Redesigning a minibinder for TrmO

The target is tRNA (N6-threonylcarbamoyladenosine(37)-N6)-methyltransferase TrmO: MCEICGTVRRIGTIHTPFREISEVPRQSNIVSEICRIEIFREYEEGLKDIETFTHIIVLYWLHRVSGFSMLTKTPWDDRLHGVFATRSPYRPNPIGLSVVKLIGREGNVLIVSGIDAVDGTPLIDIKPYVPKFDEKPNANAGWLDKTERK

The starting minibinder is: GLEGPRKAIKEELKRELKAAWNKKDYLELADLIDKHQNQAFEIKAKYPELADDAQRIIDLAVKFKGLLAKKIIYVKPGEGTEESLKRVDKEAD

In silico complex, binder last:
């Protein structure tokens, strides 16, 4: 239909110690929480002043995901939910989103904590987390408020 | 009249950073750096007469984040390099 709607540039690579999704960190594996985000050198100048933020929003492509459904099951209950009312990766555009702690920067490399991606995950974009814009203190979790992860 | 307490607070920060550095607790280090950078931004916004002092702290926090990244990238088992430790010591001035 419309190629003008979406040419996404990969701007870097997320480096983690996890080769498979099953290796995603648990709290008991805290050493593996610290990861690197490499921004390609042609985009490095865009990182100017990023170090003044404590947290950043990271958008990445879940490149190992294939297929999707508009209704999906989740680990939290036995019901089908609309995919957009979930965080399921099996969606039309498998975009991952994490708000991560920015630990430091060396050149084109950011050191972060809080990203659950396999090694080699393509980076789409980075934005600062700005509490005035992004914090929603009166928010709820919808249908998730009454569930427990199975 | 606040030069004495300000100097004491900076020395306490340096001690806290060195202690966390020696423990190789990089998340604690990041939190300490962020705490003081956040305070500096608040001071800069609220007290124009202290804006230059606050900016120096912001710049120092940026420098420390660079040192921390180098330690994690180049000596990731958490071992400090003498270069990284020397930079921390120099910035204690």
């Amino acid at each position: 239909m419309c190629e003008i709607c979406g040419t996404v540039r990969r701007i870097g690579t997320i480096h983690t110690p996890f080769r498979e999704i099953s290796e995603v960190p648990r709290q008991s594996n805290i050493v593996s929480e610290i990861c690197r985000i490499e921004i390609f050198r042609e985009y490095e100048e865009g990182l100017k002043d990023i170090e003044t933020f404590t947290h950043i929003i990271v958008l990445y492509w879940l490149h190992r995901v294939s297929g999707f459904s508009m209704l999906t099951k989740t680990p939290w209950d036995d019901r089908l939910h609309g995919v957009f009312a979930t965080r399921s990766p099996y969606r039309p555009n498998p975009i991952g989103l994490s708000v991560v702690k920015l630990i430091g920067r060396e050149g084109n490399v950011l050191i972060v904590s809080g990203i659950d991606a396999v090694d080699g995950t393509p980076l789409i974009d980075i934005k600062p987390y700005v509490p005035k814009f992004d914090e929603k203190p009166n928010a709820n979790a919808g249908w998730l408020d009454k569930t427990e992860r199975k | 009249g606040l030069e004495g307490p300000r100097k004491a607070i900076k020395e306490e920060l340096k001690r806290e950073l060195k202690a966390a550095w020696n423990k190789k607790d990089y998340l604690e280090l990041a939190d300490l750096i962020d705490k003081h950078q956040n305070q500096a931004f608040e001071i800069k916004a609220k007290y124009p007469e202290l804006a230059d002092d606050a900016q120096r702290i912001i710049d120092l926090a940026v420098k420390f984040k660079g040192l921390l990244a180098k330690k994690i990238i180049y000596v990731k088992p958490g071992e400090g390099t003498e270069e990284s430790l020397k930079r921390v010591d120099k910035e204690a001035d």

Every structure and every change in binding described here is computed, not measured.

The first step is G66R, in the binder's third helix, where Gly66 only grazes the target's Arg105 and Glu106. True or false: this replacement costs the binder some of its binding? False; predicted binding improves, and the design becomes the baseline, the version on which further edits are made. Arg66 forms a salt bridge with target Glu51. It also comes near the positive charge of target Arg105, but the attraction apparently outweighs that repulsion.

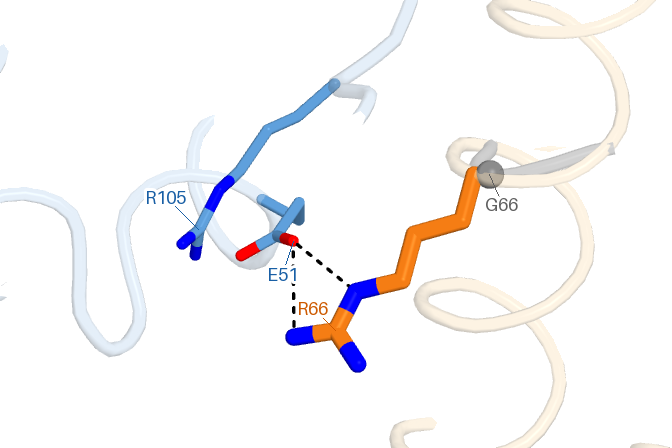
G66R is shown with the old residue in gray, the new side chain in orange, and target Glu51 and Arg105 in blue. Here and below, any dashes link polar atoms that lie close in one sampled model; a bond that most other predictions lack is treated as absent in the text.

Next come Y26F and P77F. The binder's Tyr26, in helix 2, rests against target Ile34, while its Pro77, in helix 3, has no lasting contact with TrmO. Does the pair weaken the interaction? No, the modelled interaction tightens, and both replacements are kept. Phe26 only brushes Ile34, but Phe77 lies against target Arg36. Nearby, binder Lys76 meets Ile34 and binder Glu79 forms a salt bridge with Arg36, though binder Ile73 loses target Val109. The new contacts around position 77 may explain the gain, but neither edit is tested alone.

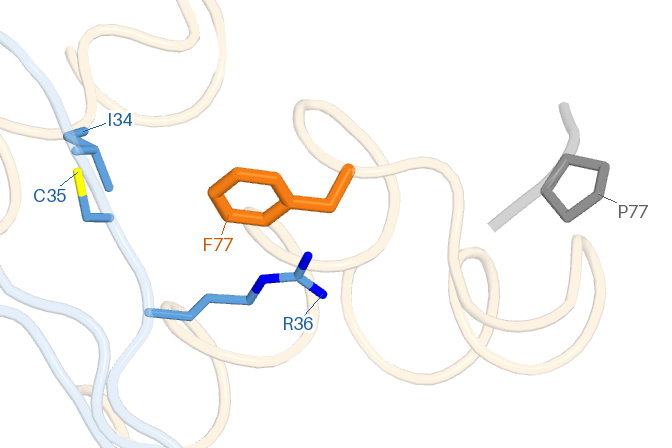
P77F is shown near target Ile34, Cys35 and Arg36, with the old binder laid onto the new pose.

R66Q and L68F both alter helix 3, where Arg66 pairs with target Glu51 and Leu68 sits against target Ile103. Are they tolerated without loss of affinity? No, predicted affinity falls sharply, and the baseline stands. Gln66 makes a hydrogen bond to Glu51 in place of the salt bridge, and Phe68 hardly touches Ile103. The lost charge pairing, a poorly fitting ring, or both could be responsible.

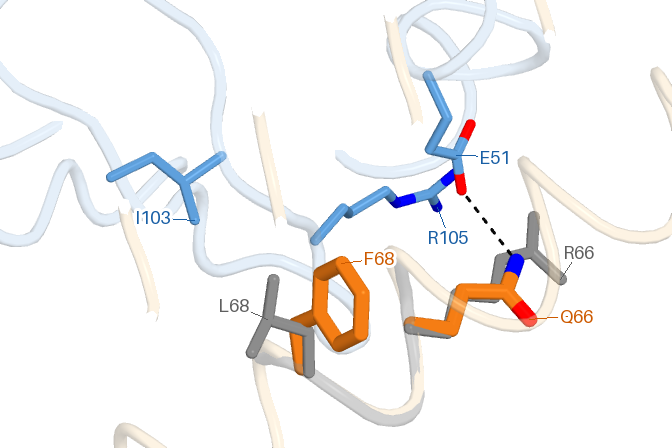
R66Q and L68F are shown with target Glu51, Ile103 and Arg105.

F41Q puts a polar amide in place of a helix 2 ring that leans on target Thr52. Is it true that this costs some binding? It is: computed binding drops, so Phe41 stays. Gln41 makes no stable contact with the target, and a new hydrogen bond from binder Gln37 to the Thr52 backbone does not make up the difference. Threonine carries a methyl group as well as a hydroxyl, and this one seems to favor nonpolar cover.

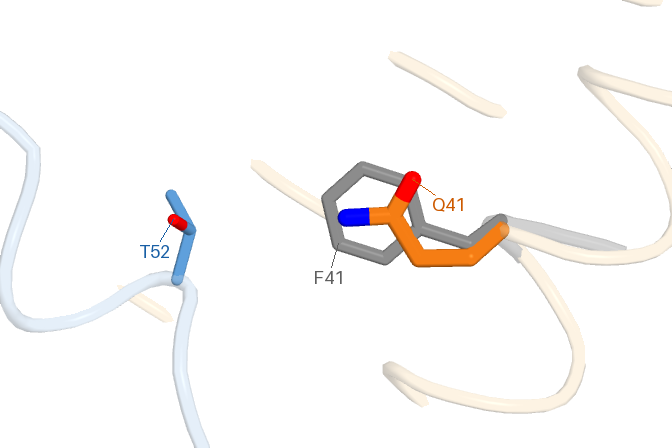
F41Q is shown with target Thr52.

The following step combines K23Q and Q37M, both in helix 2. Lys23 has no regular partner on TrmO, and Gln37 lies against target Thr52. Do these replacements weaken the interaction? No, it is predicted to strengthen, and both join the baseline. Gln23 still has no steady partner, Met37 keeps the contact with Thr52, and binder Lys65 gains a hydrogen bond to the backbone of target Phe53. A flexible, nonpolar methionine plausibly suits Thr52, although its contribution cannot be separated from that of K23Q.

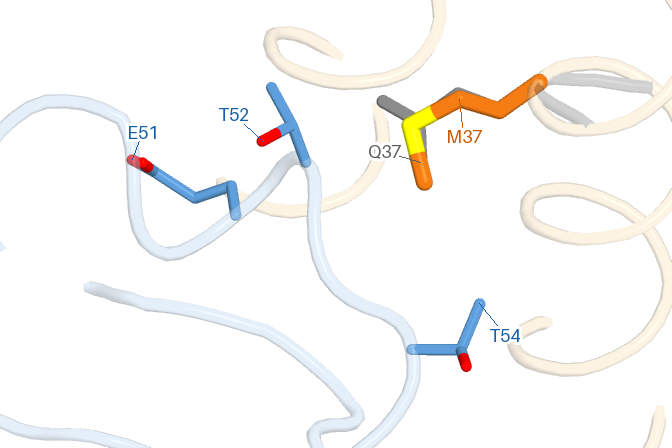
Q37M is shown with target Glu51, Thr52 and Thr54.

R56E reverses the charge of a helix 3 residue that has no lasting contact with the target. Can the binder take this without losing affinity? Yes, and predicted affinity even improves, so Glu56 is carried forward. It makes no stable target contact either, which leaves the gain unexplained by the contacts.

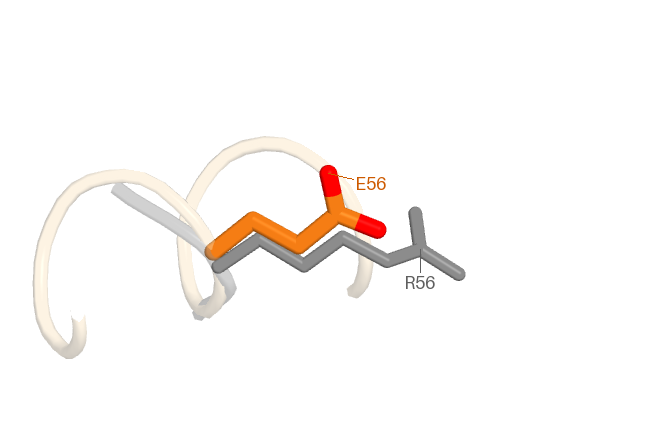
R56E is shown with no target residue close enough to draw.

F26M and I72L change nonpolar residues in helices 2 and 3. In the current baseline, Phe26 rests on target Ile34 and Ile72 on target Ile111. True or false: the pair gives up some binding? True, binding is predicted to weaken, and neither replacement is kept. Met26 has no steady hold on the target, Leu72 only skims target Ile34, Ile103 and Ile111, and binder Ile73 loses its contact with Ile111. Both new side chains are still hydrophobic, which suggests that shape matters on this patch too.

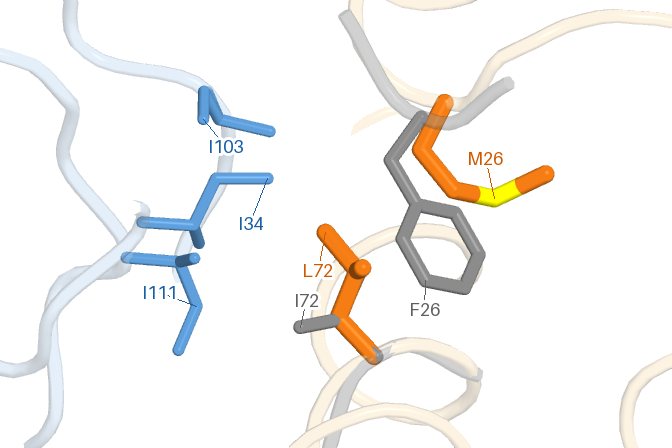
I72L and F26M are shown with target Ile34, Ile103 and Ile111.

M37N puts a shorter, polar side chain where the binder's Met37 covers target Thr52. Does it weaken the interaction? Yes, the modelled interaction is much weaker, and Met37 remains. Asn37 scarcely reaches Thr52, and binder Phe41, a helical turn away, loses its contact with that residue as well. Glutamine and methionine both reach Thr52 from this position, so asparagine is probably too short, and its polarity may add to the cost.

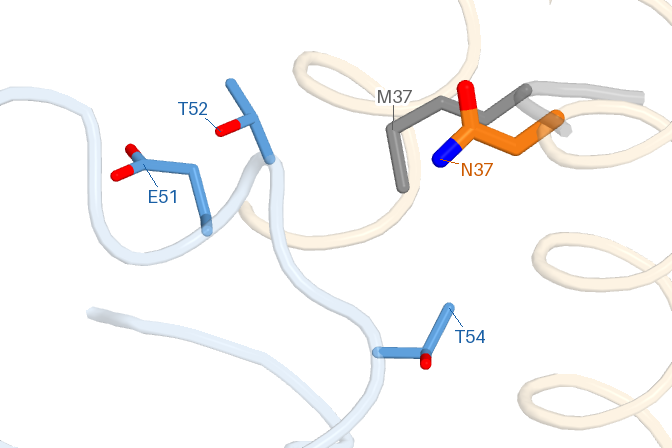
M37N is shown with target Glu51, Thr52 and Thr54.

K65I replaces a helix 3 lysine that lies along target Glu51 and forms hydrogen bonds to the backbone of target Glu51 and Phe53. Is it tolerated with affinity intact? No, computed affinity declines, and the baseline keeps Lys65. Ile65 fits against target Glu51 and Gly104, but its side chain cannot donate a hydrogen bond. Nonpolar contact alone seems a poor substitute for an amino group that can reach the target's backbone.

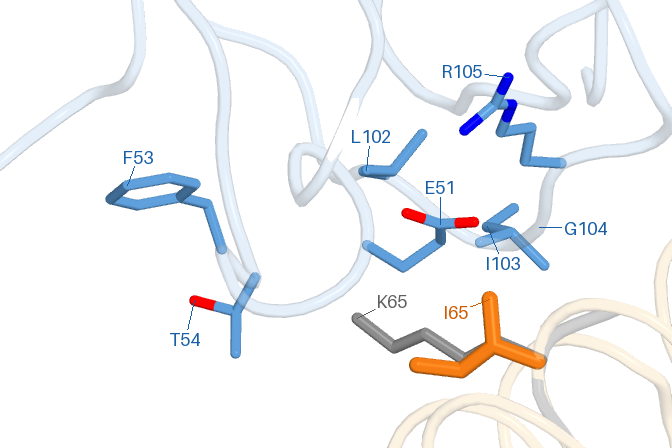
K65I is shown with nearby target residues, including Glu51, Phe53 and Gly104.

Q39E adds a negative charge in helix 2, where Gln39 has no stable contact with TrmO. Would it be true to say that binding suffers? No, predicted binding is about the same, and with nothing gained the baseline is unchanged. Glu39 also stays clear of the target, which probably explains why the charge matters so little.

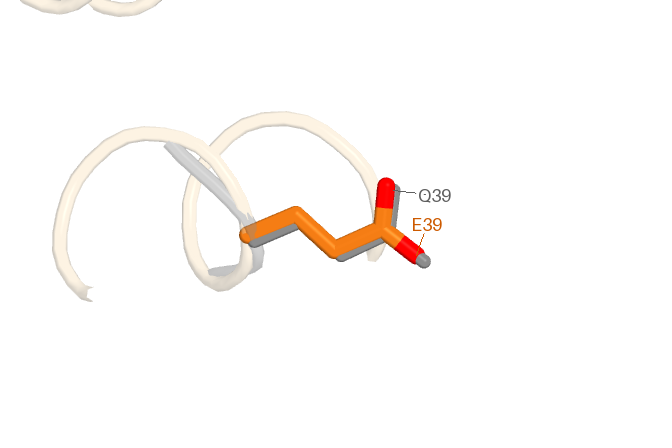
Q39E is shown with no target residue near enough to appear.

L27I and K76V arrive together. Leu27, in helix 2, touches target Ile34 and Ile103, while Lys76, in helix 3, rests on Ile34 and forms a salt bridge with target Glu33. Does this step loosen the interaction? No, the computed interaction is essentially unaffected, though the replacements are not adopted. Ile27 keeps only the contact with Ile34, and Val76 has no lasting partner on the target. The lost contacts may be dispensable, or the two edits may have offsetting effects.

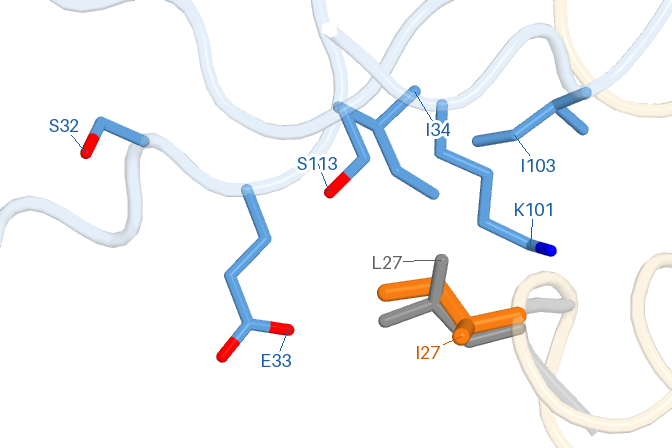
L27I is shown with nearby target residues, including Glu33, Ile34 and Ile103.

K65F puts an aromatic ring in place of the binder lysine that bonds to the backbone of target Glu51 and Phe53. Is the ring accepted without loss of affinity? No, the predicted loss is large, and Lys65 stays. Phe65 lies against target Ile103, while binder Leu68 loses that contact and binder Ile72 gains it. Binder Leu27 also parts from target Ile34. As with isoleucine, the backbone hydrogen bonds disappear, and the ring's disturbance of the surrounding packing may explain the steeper fall.

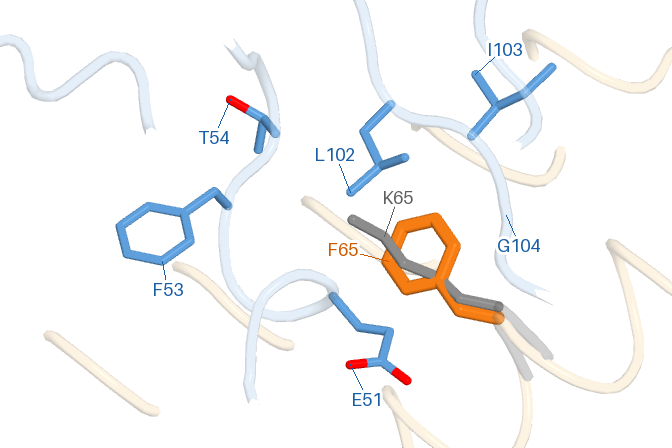
K65F is shown with nearby target residues, including Glu51, Phe53 and Ile103.

D25E, in helix 2, and V88L, in helix 4, each lengthen a side chain that has no steady contact with the target. True or false: they cost the binder some binding? False; it is predicted to gain binding, and both enter the baseline. Neither new residue engages TrmO directly, but binder Gln23 now rests on target Ile34 and forms hydrogen bonds to the backbone of target Ser32 and Ile34. One or both replacements may subtly shift how the binder sits, bringing Gln23 into play.

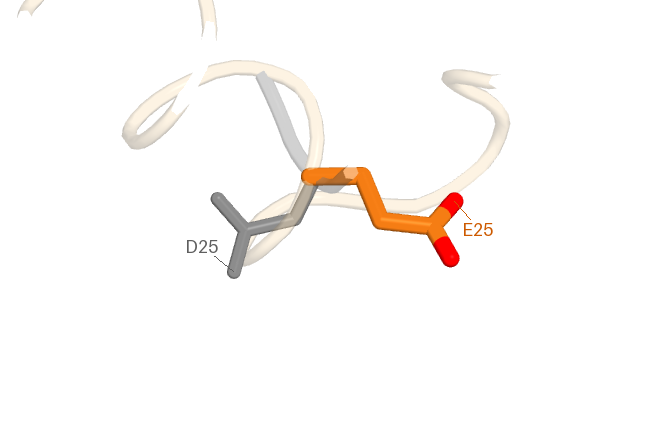
D25E is shown with no target residue within drawing range.

Another step pairs D52E, in helix 3, with T81S, in a binder loop. Neither original residue has a regular partner on TrmO. Is the interaction weakened? No, it is modelled as nearly unchanged, and the baseline stays as it is. Glu52 and Ser81 preserve the chemistry of the residues they replace and remain off the interface, a likely reason for the flat result.

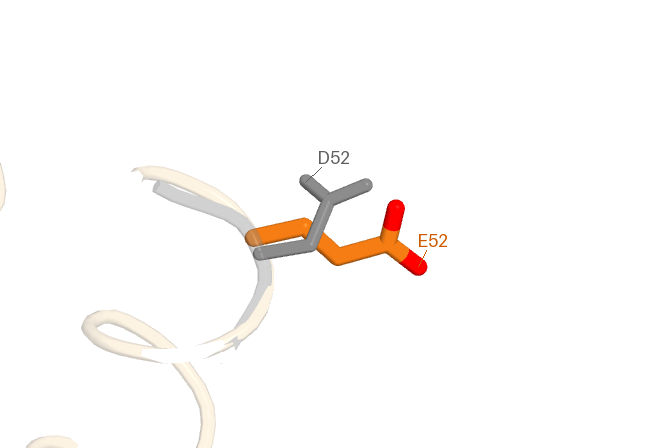
D52E is shown with no target residue close enough to include.

P48G exchanges a rigid proline in helix 3, which has no stable target contact, for a flexible glycine. Does the binder tolerate this without losing affinity? Yes, expected affinity holds about level, but the replacement is not carried forward. Gly48 does not engage the target either, so the interface seems not to depend on stiffness at this spot.

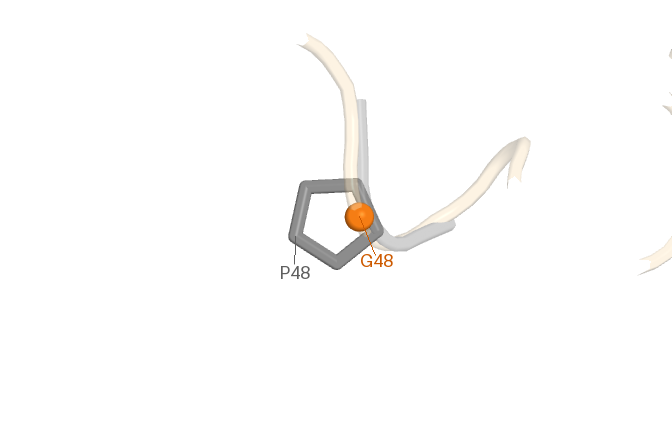
P48G is shown with no target residue near enough to draw.

M37Y and A69T enlarge two binder side chains at the interface. Met37 covers target Thr52, and Ala69, in helix 3, nestles against target Gly104 and Arg105. Is it true that binding is lost? Yes, predicted binding falls a long way, and both replacements are dropped. Tyr37 has no lasting target contact, and Thr69 keeps only Gly104. The binder's Leu27, Phe41 and Val62 lose their respective contacts with target Ile103, Thr52 and Glu51, although its Gln23 gains a hydrogen bond to target Glu33 and its Phe77 meets target Ile111. Such widespread changes suggest that extra bulk at one or both positions shifts the binder on the target.

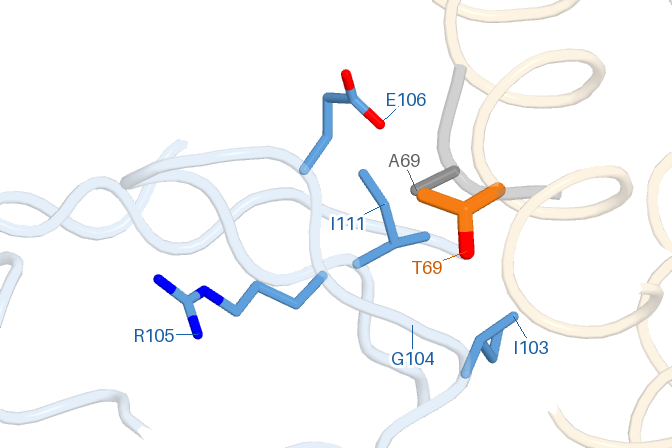
A69T is shown with target Ile103, Gly104, Arg105, Glu106 and Ile111.

The best design overall carries K23Q, D25E, Y26F, Q37M, R56E, G66R, P77F and V88L. It is predicted to bind far better than the starting design, and its interface is modelled with confidence.

Its sequence is: GLEGPRKAIKEELKRELKAAWNQKEFLELADLIDKHMNQAFEIKAKYPELADDAQEIIDLAVKFKRLLAKKIIYVKFGEGTEESLKRLDKEAD

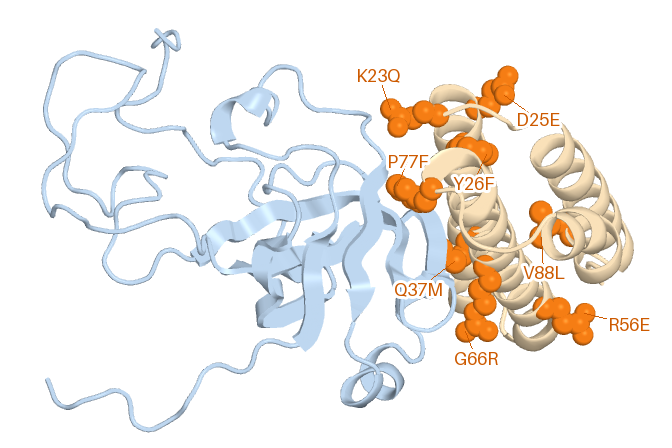
The whole final complex is shown with the target in pale blue, the binder in pale orange, and the side chains that differ from the start as orange spheres.

Around target Glu51, the predictions favor long, positively charged side chains: a lysine at binder position 65 to bond with the target's backbone, and an arginine at 66 for the salt bridge. Next door, target Thr52 appears best served by nonpolar cover from binder Met37 and Phe41.

On the target's strands, Ile34, Ile103 and Ile111 form a hydrophobic patch, met by the binder's Phe26, Leu27, Ala30, Leu68, Ile72 and Ile73, while its small Ala69 fits against target Gly104 and Arg105. At the edge of this patch, the favored design has binder Gln23 bonding to the backbone of target Ser32 and Ile34, and binder Phe77 and Glu79 engaging target Arg36. Binder Asp31 and Asp34 form salt bridges with target Lys101, though no step tests their worth.

The predictions argue against hydrophobic replacements for binder Lys65, a short polar residue at 37, and a polar one at 41. They also disfavor R66Q with L68F, F26M with I72L, and M37Y with A69T, without showing which member of each pair is at fault. Replacements away from the interface are neutral or helpful here, so they are worth exploring, provided the charged contacts near target Glu51 and the close nonpolar fit around them are preserved.